The starting design was a 123-residue nanobody that sat along a strand of an HPr domain-containing protein from Bacteroidota, touching it mainly through CDR3.

Target sequence: MISKEYIITDPDGIHARPAANLIKIGRKFQSTIQIKKDKDPIELNSMIGLMTLGAKGGDSIMLTIEGEDELEAAQAIEDFFQNELSKP

Starting nanobody: QVQLVESGGGLVQPGGSLRLSCAASGFPFSSDPMTWVRQAPGKGPEWIATILSDGKPVYDDSTKGRFTISRDNAKNTLYLQMTSLKPEDTALYYCAKLKGNIVSKDNLTFEYRGPGTQVTVSS

Folding the sequences together gives this model.
């Protein structure tokens, strides 16, 4: 199991387009991928779930990944956060 | 060319205060979140605080309440006001623009960073 904390530095939080791309990336892997902001984690497989998370600029989120390909999944998500976020 | 130049460090007694400045040039400073990071000898970089482009600050718990991050977009300058300084705060402090819009505080990746200013807290 991999667990990592991230900080959202975009003042608008996680926009719909980056959110959709993140879900597409997560679907490439067999691992269970969850994101938690406060108490209840959501699985990274639902646009409604991710948007309902309500992550805003300045929030901390916990990413947890568990499965046979968890290392590959964690790396792909890290790369997306660093390199692939859309710019308007 | 991008430049980040820190100043305001020095030697201070425990309980003292310092105000760090970071002069930025060569990129659209007002559009970017900016970060203070410190590194003590023999340790990895430690995230202190980030201030978002809209002025919202985010702090690490270890220094929350003692350090205040701020920015002056008209002067392209980032600040860190430090109070109640402790020997454990001794480190090289540098300002940075971290890579990405969702950043890991445990695996800091820098797009740009300055050379740093030394803060030494000792009796």
């Amino acid at each position: 199991m991999i667990s990592k904390e991230y900080i959202i530095t975009d003042p608008d939080g996680i926009h719909a387009r980056p959110a959709a791309n993140l879900i597409k990336i997560g679907r490439k892997f067999q691992s269970t991928i969850q994101i938690k902001k406060d108490k209840d984690p959501i699985e990274l497989n639902s646009m409604i779930g991710l948007m309902t998370l309500g992550a805003k600029g300045g929030d901390s989120i916990m990413l947890t990944i568990e499965g046979e390909d968890e290392l590959e999944a964690a790396q792909a998500i890290e790369d997306f956060f660093q390199n692939e976020l859309s710019k308007p | 060319q991008v430049q980040l130049v820190e100043s305001g460090g020095g030697l201070v007694q425990p309980g003292g205060s310092l105000r760090l400045s970071c002069a930025a040039s060569g990129f659209p400073f007002s559009s970017d979140p900016m970060t203070w990071v410190r590194q003590a000898p023999g340790k990895g970089p430690e995230w202190i605080a980030t201030i978002l482009s809209d002025g919202k600050p985010v702090y690490d718990d270890s220094t929350k309440g003692r350090f205040t991050i701020s920015r002056d977009n008209a002067k392209n300058t980032l600040y860190l006001q430090m109070t109640s300084l402790k020997p454990e705060d001794t480190a090289l402090y540098y300002c940075a623009k971290l890579k990405g819009n969702i950043v890991s505080k445990d695996n800091l990746t820098f797009e740009y960073r300055g050379p740093g200013t030394q803060v030494t807290v000792s009796s």

Numbering is sequential along each chain and follows no antibody scheme. Binder N101 and V103 formed backbone hydrogen bonds with target I7, T9 and D10, while binder I102 nestled among target Y6, I14, F81 and L85. CDR2 lay over target P11, G57 and G58. The structures and all effects on binding were computed predictions, not measurements.

## Mutant 1

Replacing V with A at position 58, N with G at position 101 and S with N at position 104 was predicted to be advantageous, and this mutant became the current lead. Binder G101 added a backbone hydrogen bond to target F81, perhaps because glycine can adopt conformations that other residues resist. Binder N104 reached target E78 with a hydrogen bond, and A58 still touched target G58. The three contributions could not be separated.

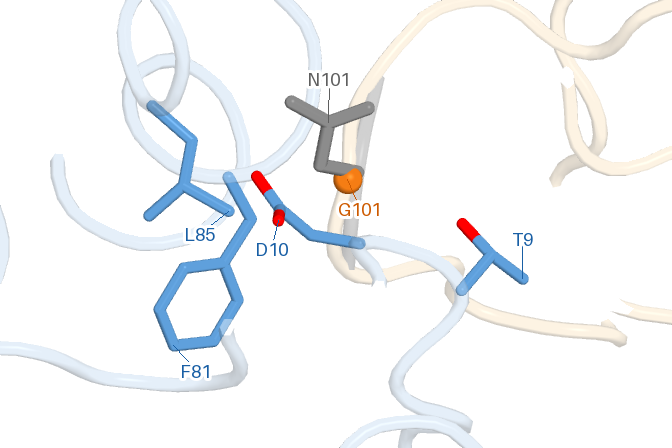
N to G at position 101 beside target T9, D10 and F81, with the old side chain gray, the new residue orange and the target blue. Throughout, dashed lines are the polar contacts of just the one model drawn; some don't hold up in repeat predictions, and the text doesn't count them.

## Mutant 2

K to S at position 99 with I to Y at position 102 was expected to hurt. Binder Y102 kept most of isoleucine's hydrophobic partners but lost target L85, suggesting a poorer fit for the large, polar-tipped ring. Binder position 99 only grazed the target either way.

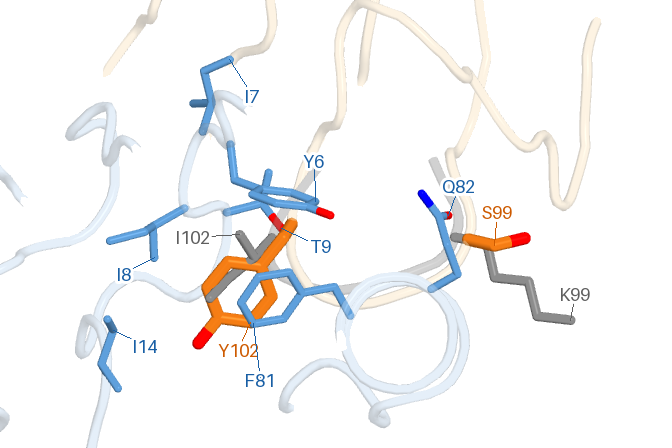
I to Y at position 102 and K to S at position 99, near target Y6, F81 and Q82.

## Mutant 3

Two reversions, G to N at position 101 and N to S at position 104, were predicted to be damaging. The hydrogen bonds to target F81 and E78 both disappeared. Since binder A58 remained, the current lead evidently owed something to G101, N104 or both.

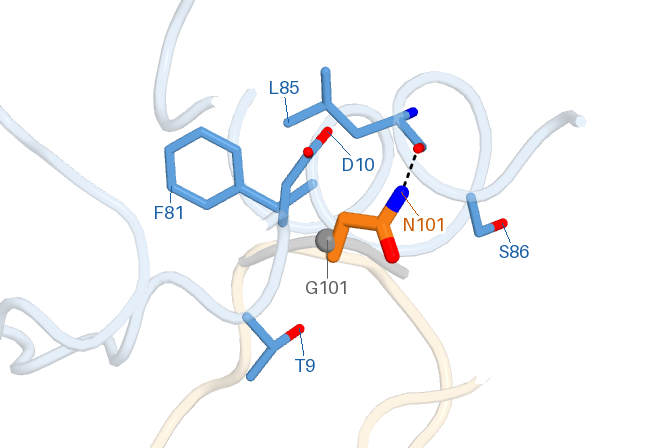
G to N at position 101, near target D10, F81 and L85.

## Mutant 4

The combination of I to L at position 102, N to G at position 107 and T to R at position 109 was far inferior by the score. Binder L102 touched target I61 but left I14 and L85, so side-chain branching may matter here. The other replacements removed hydrogen bonds to target E78 and Q82.

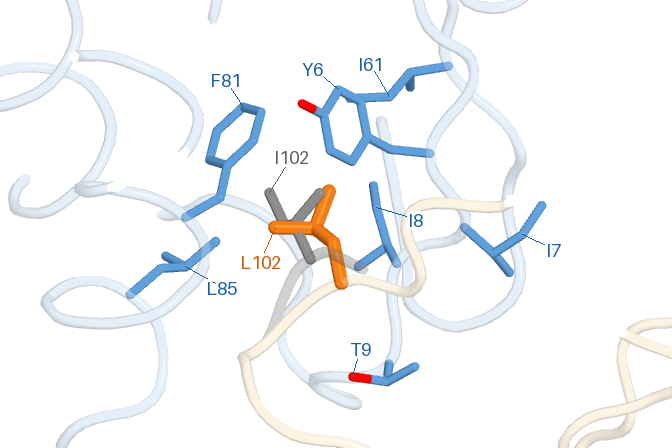
I to L at position 102, among target Y6, I8, I61 and F81.

## Mutant 5

A weaker binder was expected from P to A at position 33, G to N at position 101 and V to I at position 103. Binder A33 and I103 both rested against target T9, but N101 again lacked the backbone bond to target F81, a plausible source of the decline.

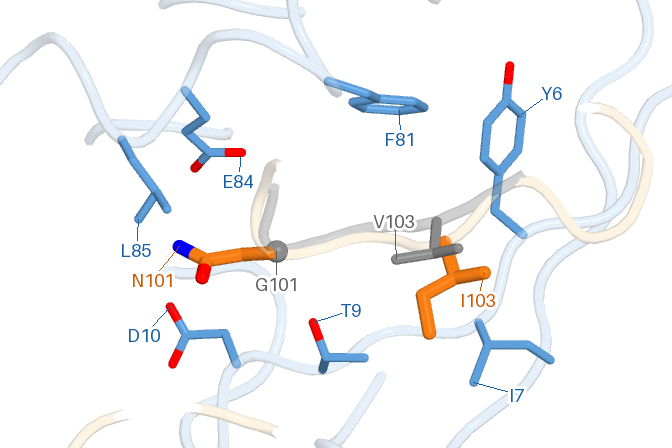
G to N at position 101 and V to I at position 103, near target I7, T9 and F81.

## Mutant 6

P to Q at position 33, K to R at position 99 and G to E at position 101 were together predicted to be deleterious. Binder E101 lost backbone bonds to target D10 and F81 and brought a like charge close to D10. Binder Q33 lost contact with target T9, although R99 settled against target Q82.

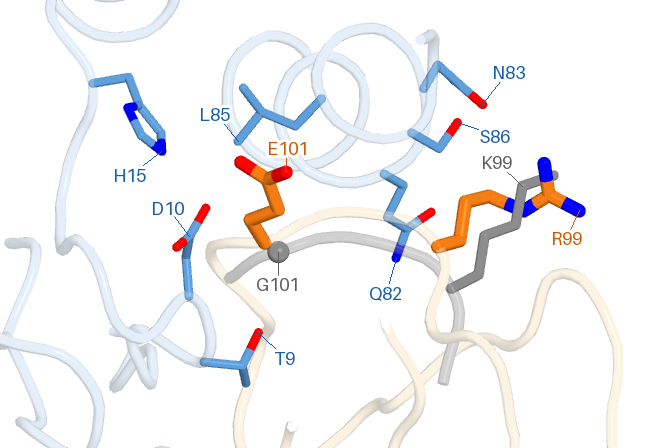
G to E at position 101 and K to R at position 99, near target D10 and Q82.

## Mutant 7

With K to R at position 56, G to P at position 101 and K to L at position 105, the design was inferior by the score. Proline has no amide hydrogen to donate, and binder P101 lost the backbone bonds to target D10 and F81. New backbone bonds from binder I102 to target F81 and from binder L105 to target E5 apparently did not compensate.

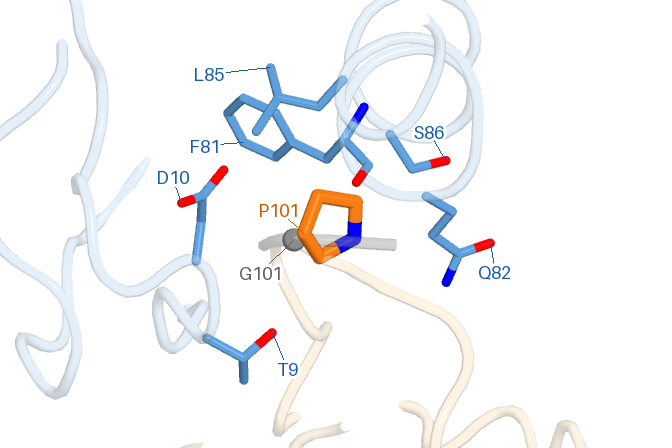
G to P at position 101, near target T9, F81 and L85.

## Mutant 8

T to P at position 50, A to Y at position 58 and V to D at position 103 were predicted to be severely damaging. No reliable binding geometry emerged, so contacts could not explain the result. In general, proline and aspartate are both poorly suited to strand-like backbones.

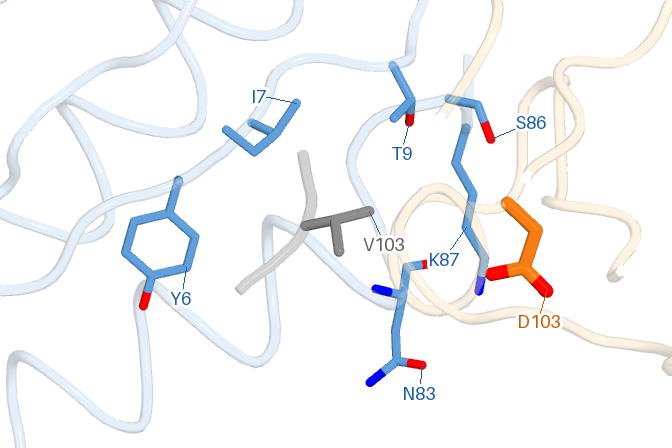
V to D at position 103, laid onto the current lead's pose near target I7 and T9.

## Mutant 9

G to I at position 101, V to E at position 103 and N to H at position 107 were expected to weaken binding. Binder E103 preserved the backbone pairing with target I7. However, binder I101 gave up the bonds to target D10 and F81, and H107 lost the one to target E78, which may have loosened the loop.

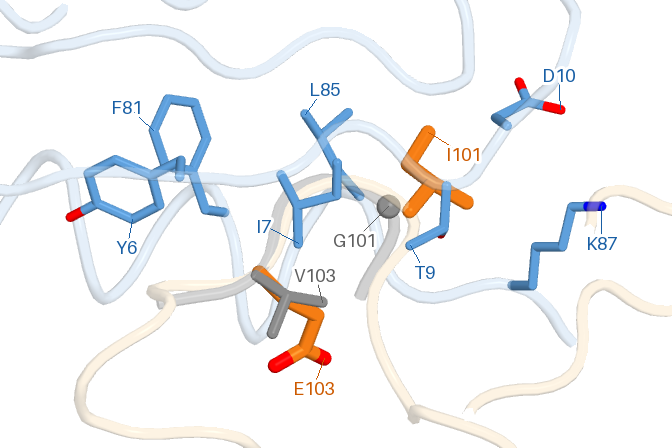
G to I at position 101 and V to E at position 103, near target I7, D10 and F81.

## Mutant 10

P to A at position 33 with I to V at position 102 was predicted to be tolerated, without displacing the current lead. The smaller binder V102 retained target Y6 and F81 and added a backbone hydrogen bond to target T9, which binder A33 still touched. Valine shares isoleucine's beta branching, which may have suited the loop despite reduced packing.

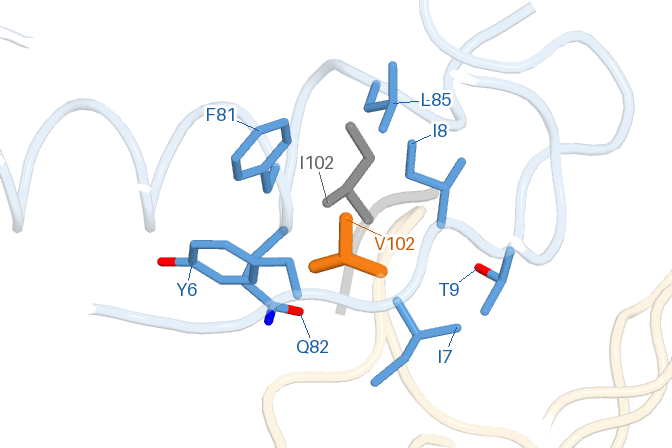
I to V at position 102, near target Y6, T9 and F81.

## Mutant 11

A neutral effect was predicted for P to A at position 33, D to N at position 54 and A to V at position 58, and none was kept. Binder V58 gained contact with target I7, while A33 and N54 only brushed the target. These small shifts may have offset one another.

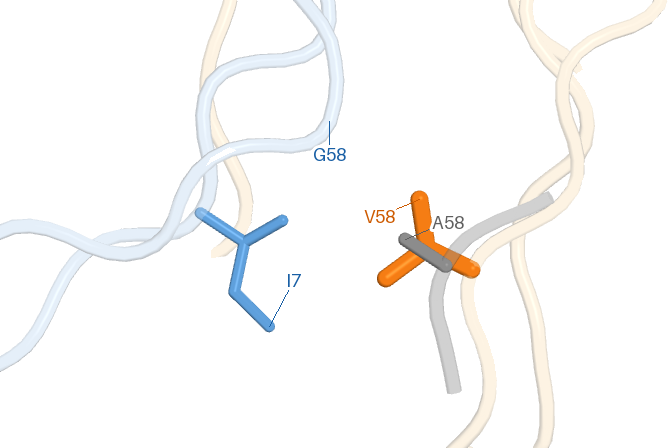
A to V at position 58, beside target I7 and G58.

## Mutant 12

I to F at position 102 and N to R at position 104 were expected to hurt. Binder F102 added target I61 to its partners, and R104 formed a salt bridge with target E78. Yet the arginine also approached the positive target K4, and binder G101 lost its bond to target F81. Repulsion or loop distortion may have outweighed the added contacts.

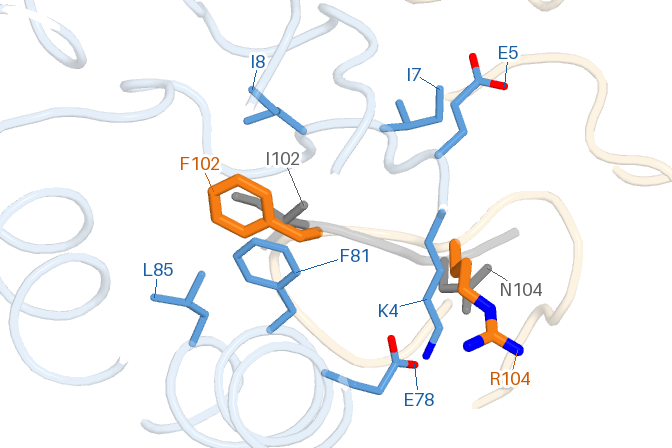
I to F at position 102 and N to R at position 104, near target K4, E78 and F81.

## Mutant 13

K to F at position 56, A to H at position 58 and I to Y at position 102 were expected to give a much weaker binder. The nanobody could not be placed with confidence, leaving the cause uncertain. Phenylalanine could not, in any case, reproduce the side-chain hydrogen bond from binder K56 to the backbone of target G57.

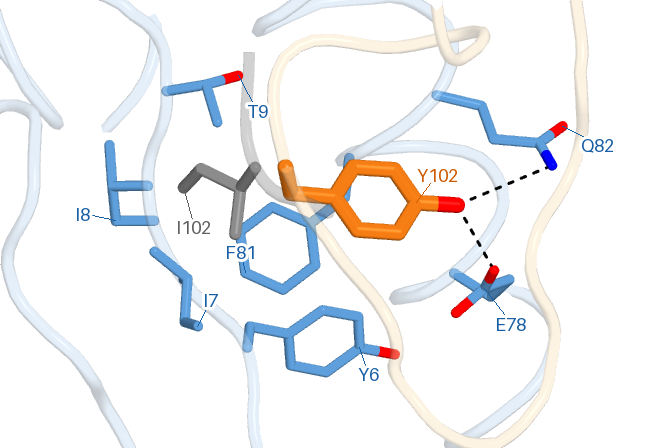
I to Y at position 102, with target Y6, I8 and F81.

## Mutant 14

P to N at position 33, I to M at position 102 and N to W at position 104 made the design inferior by the score. Binder M102 kept the hydrophobic contacts, N33 bonded to the backbone of target T9, and W104 lay against target K4 and Y6. Hydrogen bonds to target E78 were lost, but the contacts offered no clear explanation.

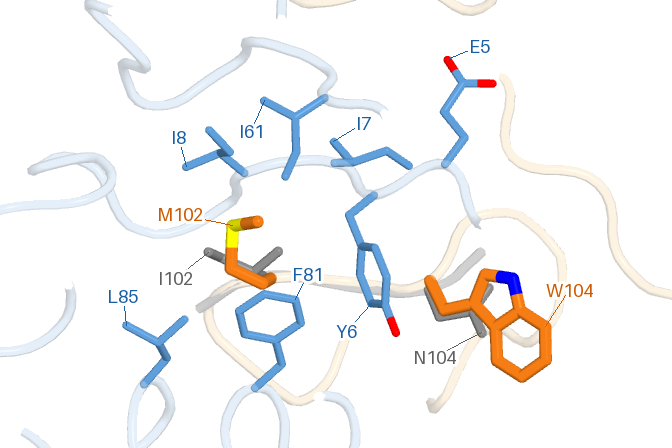
I to M at position 102 and N to W at position 104, near target Y6, I8 and F81.

## Mutant 15

D to N at position 54 with N to W at position 104 was predicted to be highly beneficial, and this mutant became the current lead. Binder W104 exchanged the bond to target E78 for packing against target K4 and Y6, whose aliphatic stem and aromatic ring suit a broad indole. Binder K105 gained a backbone bond and a salt bridge with target E5.

Binder N54 merely grazed target P11 and had appeared in the neutral mutant 11, so tryptophan was the likelier cause, although it was never tested alone. By inference, mutant 14 had suffered from its replacements at position 33 or 102.

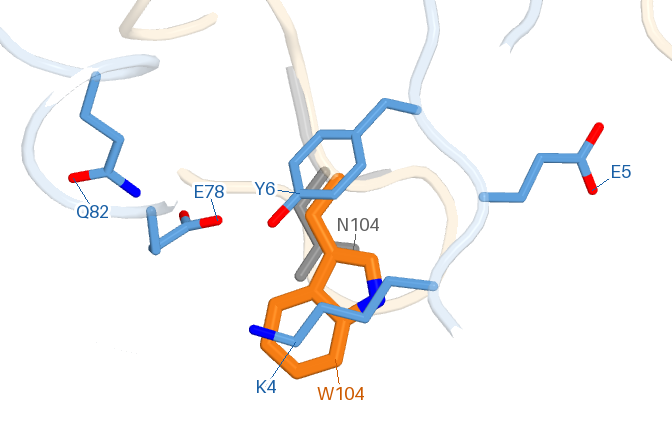
N to W at position 104, near target K4, E5 and Y6.

## Mutant 16

Against the new lead, S to G at position 53, G to R at position 101 and V to N at position 103 were predicted to be strongly deleterious. Binder R101 made a salt bridge with target D10, and N103 bonded to target T9. Nevertheless, like every other substitute for binder G101, arginine lacked the backbone bond to target F81, suggesting that geometry mattered more than charge.

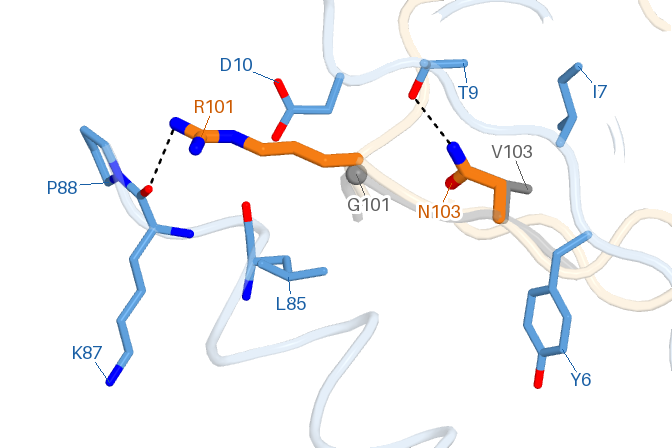
G to R at position 101 and V to N at position 103, near target T9, D10 and L85.

## Mutant 17

P to A at position 33, V to L at position 103 and W to P at position 104 were expected to hurt greatly. Binder L103 added packing against target I7 and T9, but P104 did not reach target K4, and binder T109 lost its bond to target Q82. Trading the indole for a small, rigid ring was a likely cost.

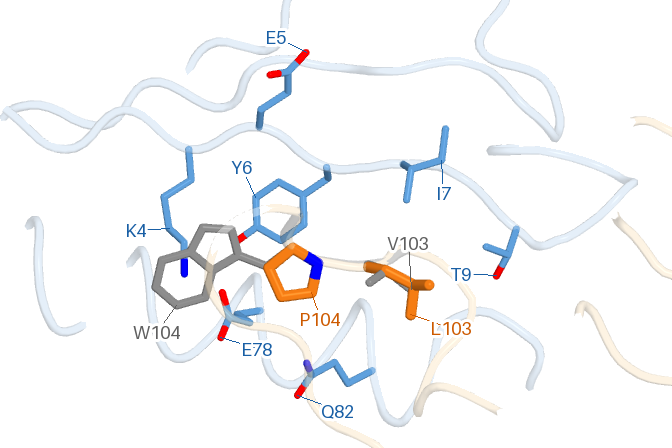
W to P at position 104 and V to L at position 103, near target K4, Y6 and I7.

## Mutant 18

The mutant carrying T to E at position 50, S to F at position 53 and G to F at position 100 was far inferior by the score. Binder F53 met target P11, and F100 reached target D10 and the C-terminal residues. Meanwhile binder P33 and L52 left target T9, and K56 lost its bond to target G57, as though the added bulk had shifted the nanobody.

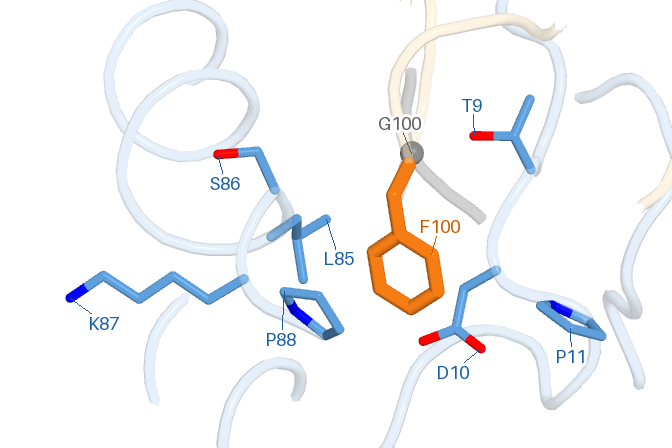
G to F at position 100 near target D10, K87 and P88, with the old binder laid onto the new pose.

## Mutant 19

Much weaker binding was predicted for N to L at position 54, K to L at position 56 and K to M at position 105. There was no trustworthy complex to inspect. Neither lysine substitute could have supplied the former polar side-chain links to target G57 and E5, a possible reason for the decline.

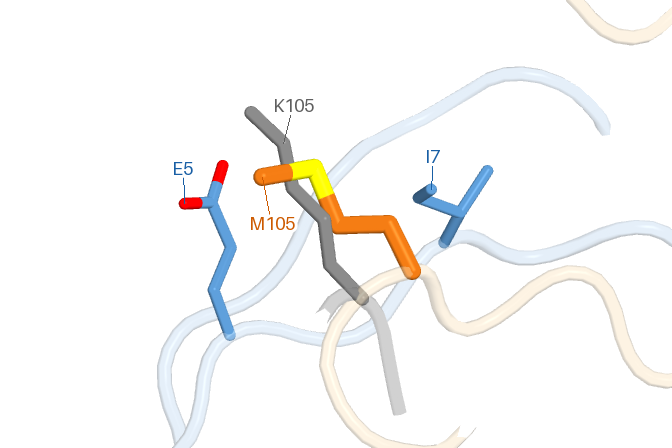
K to M at position 105, laid onto the current lead's pose beside target E5 and I7.

## The resulting design

Mutant 15 was the best overall, far superior to the start by the score and with a confidently predicted interface. It carried D to N at position 54, V to A at position 58, N to G at position 101 and S to W at position 104.

Final nanobody: QVQLVESGGGLVQPGGSLRLSCAASGFPFSSDPMTWVRQAPGKGPEWIATILSNGKPAYDDSTKGRFTISRDNAKNTLYLQMTSLKPEDTALYYCAKLKGGIVWKDNLTFEYRGPGTQVTVSS

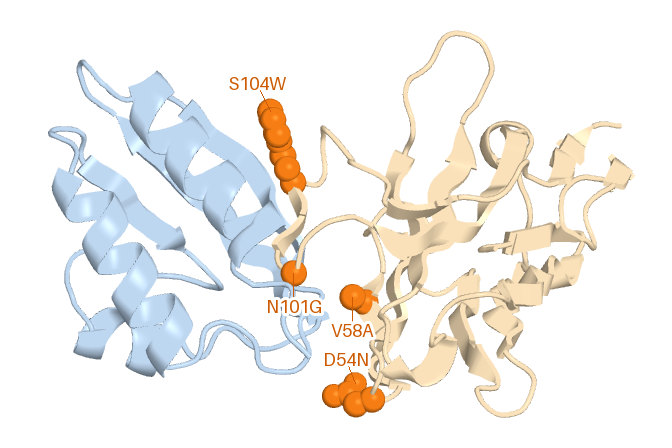
The final complex, with the target pale blue, the binder pale orange and side chains that differ from the start as orange spheres.

For this target, the predictions favored a CDR3 that paired its backbone with the target stretch from E5 to D10. Along that loop they preferred glycine at 101, a beta-branched hydrophobic residue at 102 against target Y6 and F81, and tryptophan at 104 over target K4 and Y6. The best design also retained binder G100 and V103, with lysines at 105 and 56 to engage target E5 and the backbone of target G57.

The predictions disfavored mutants with any side chain at binder position 101, with leucine, methionine or an aromatic ring at 102, with bulky residues at 58 or 100, or with hydrophobic substitutes for those two lysines. Because replacements always came in groups, these preferences remained inferences, best supported at positions 101 and 102, where the pattern recurred.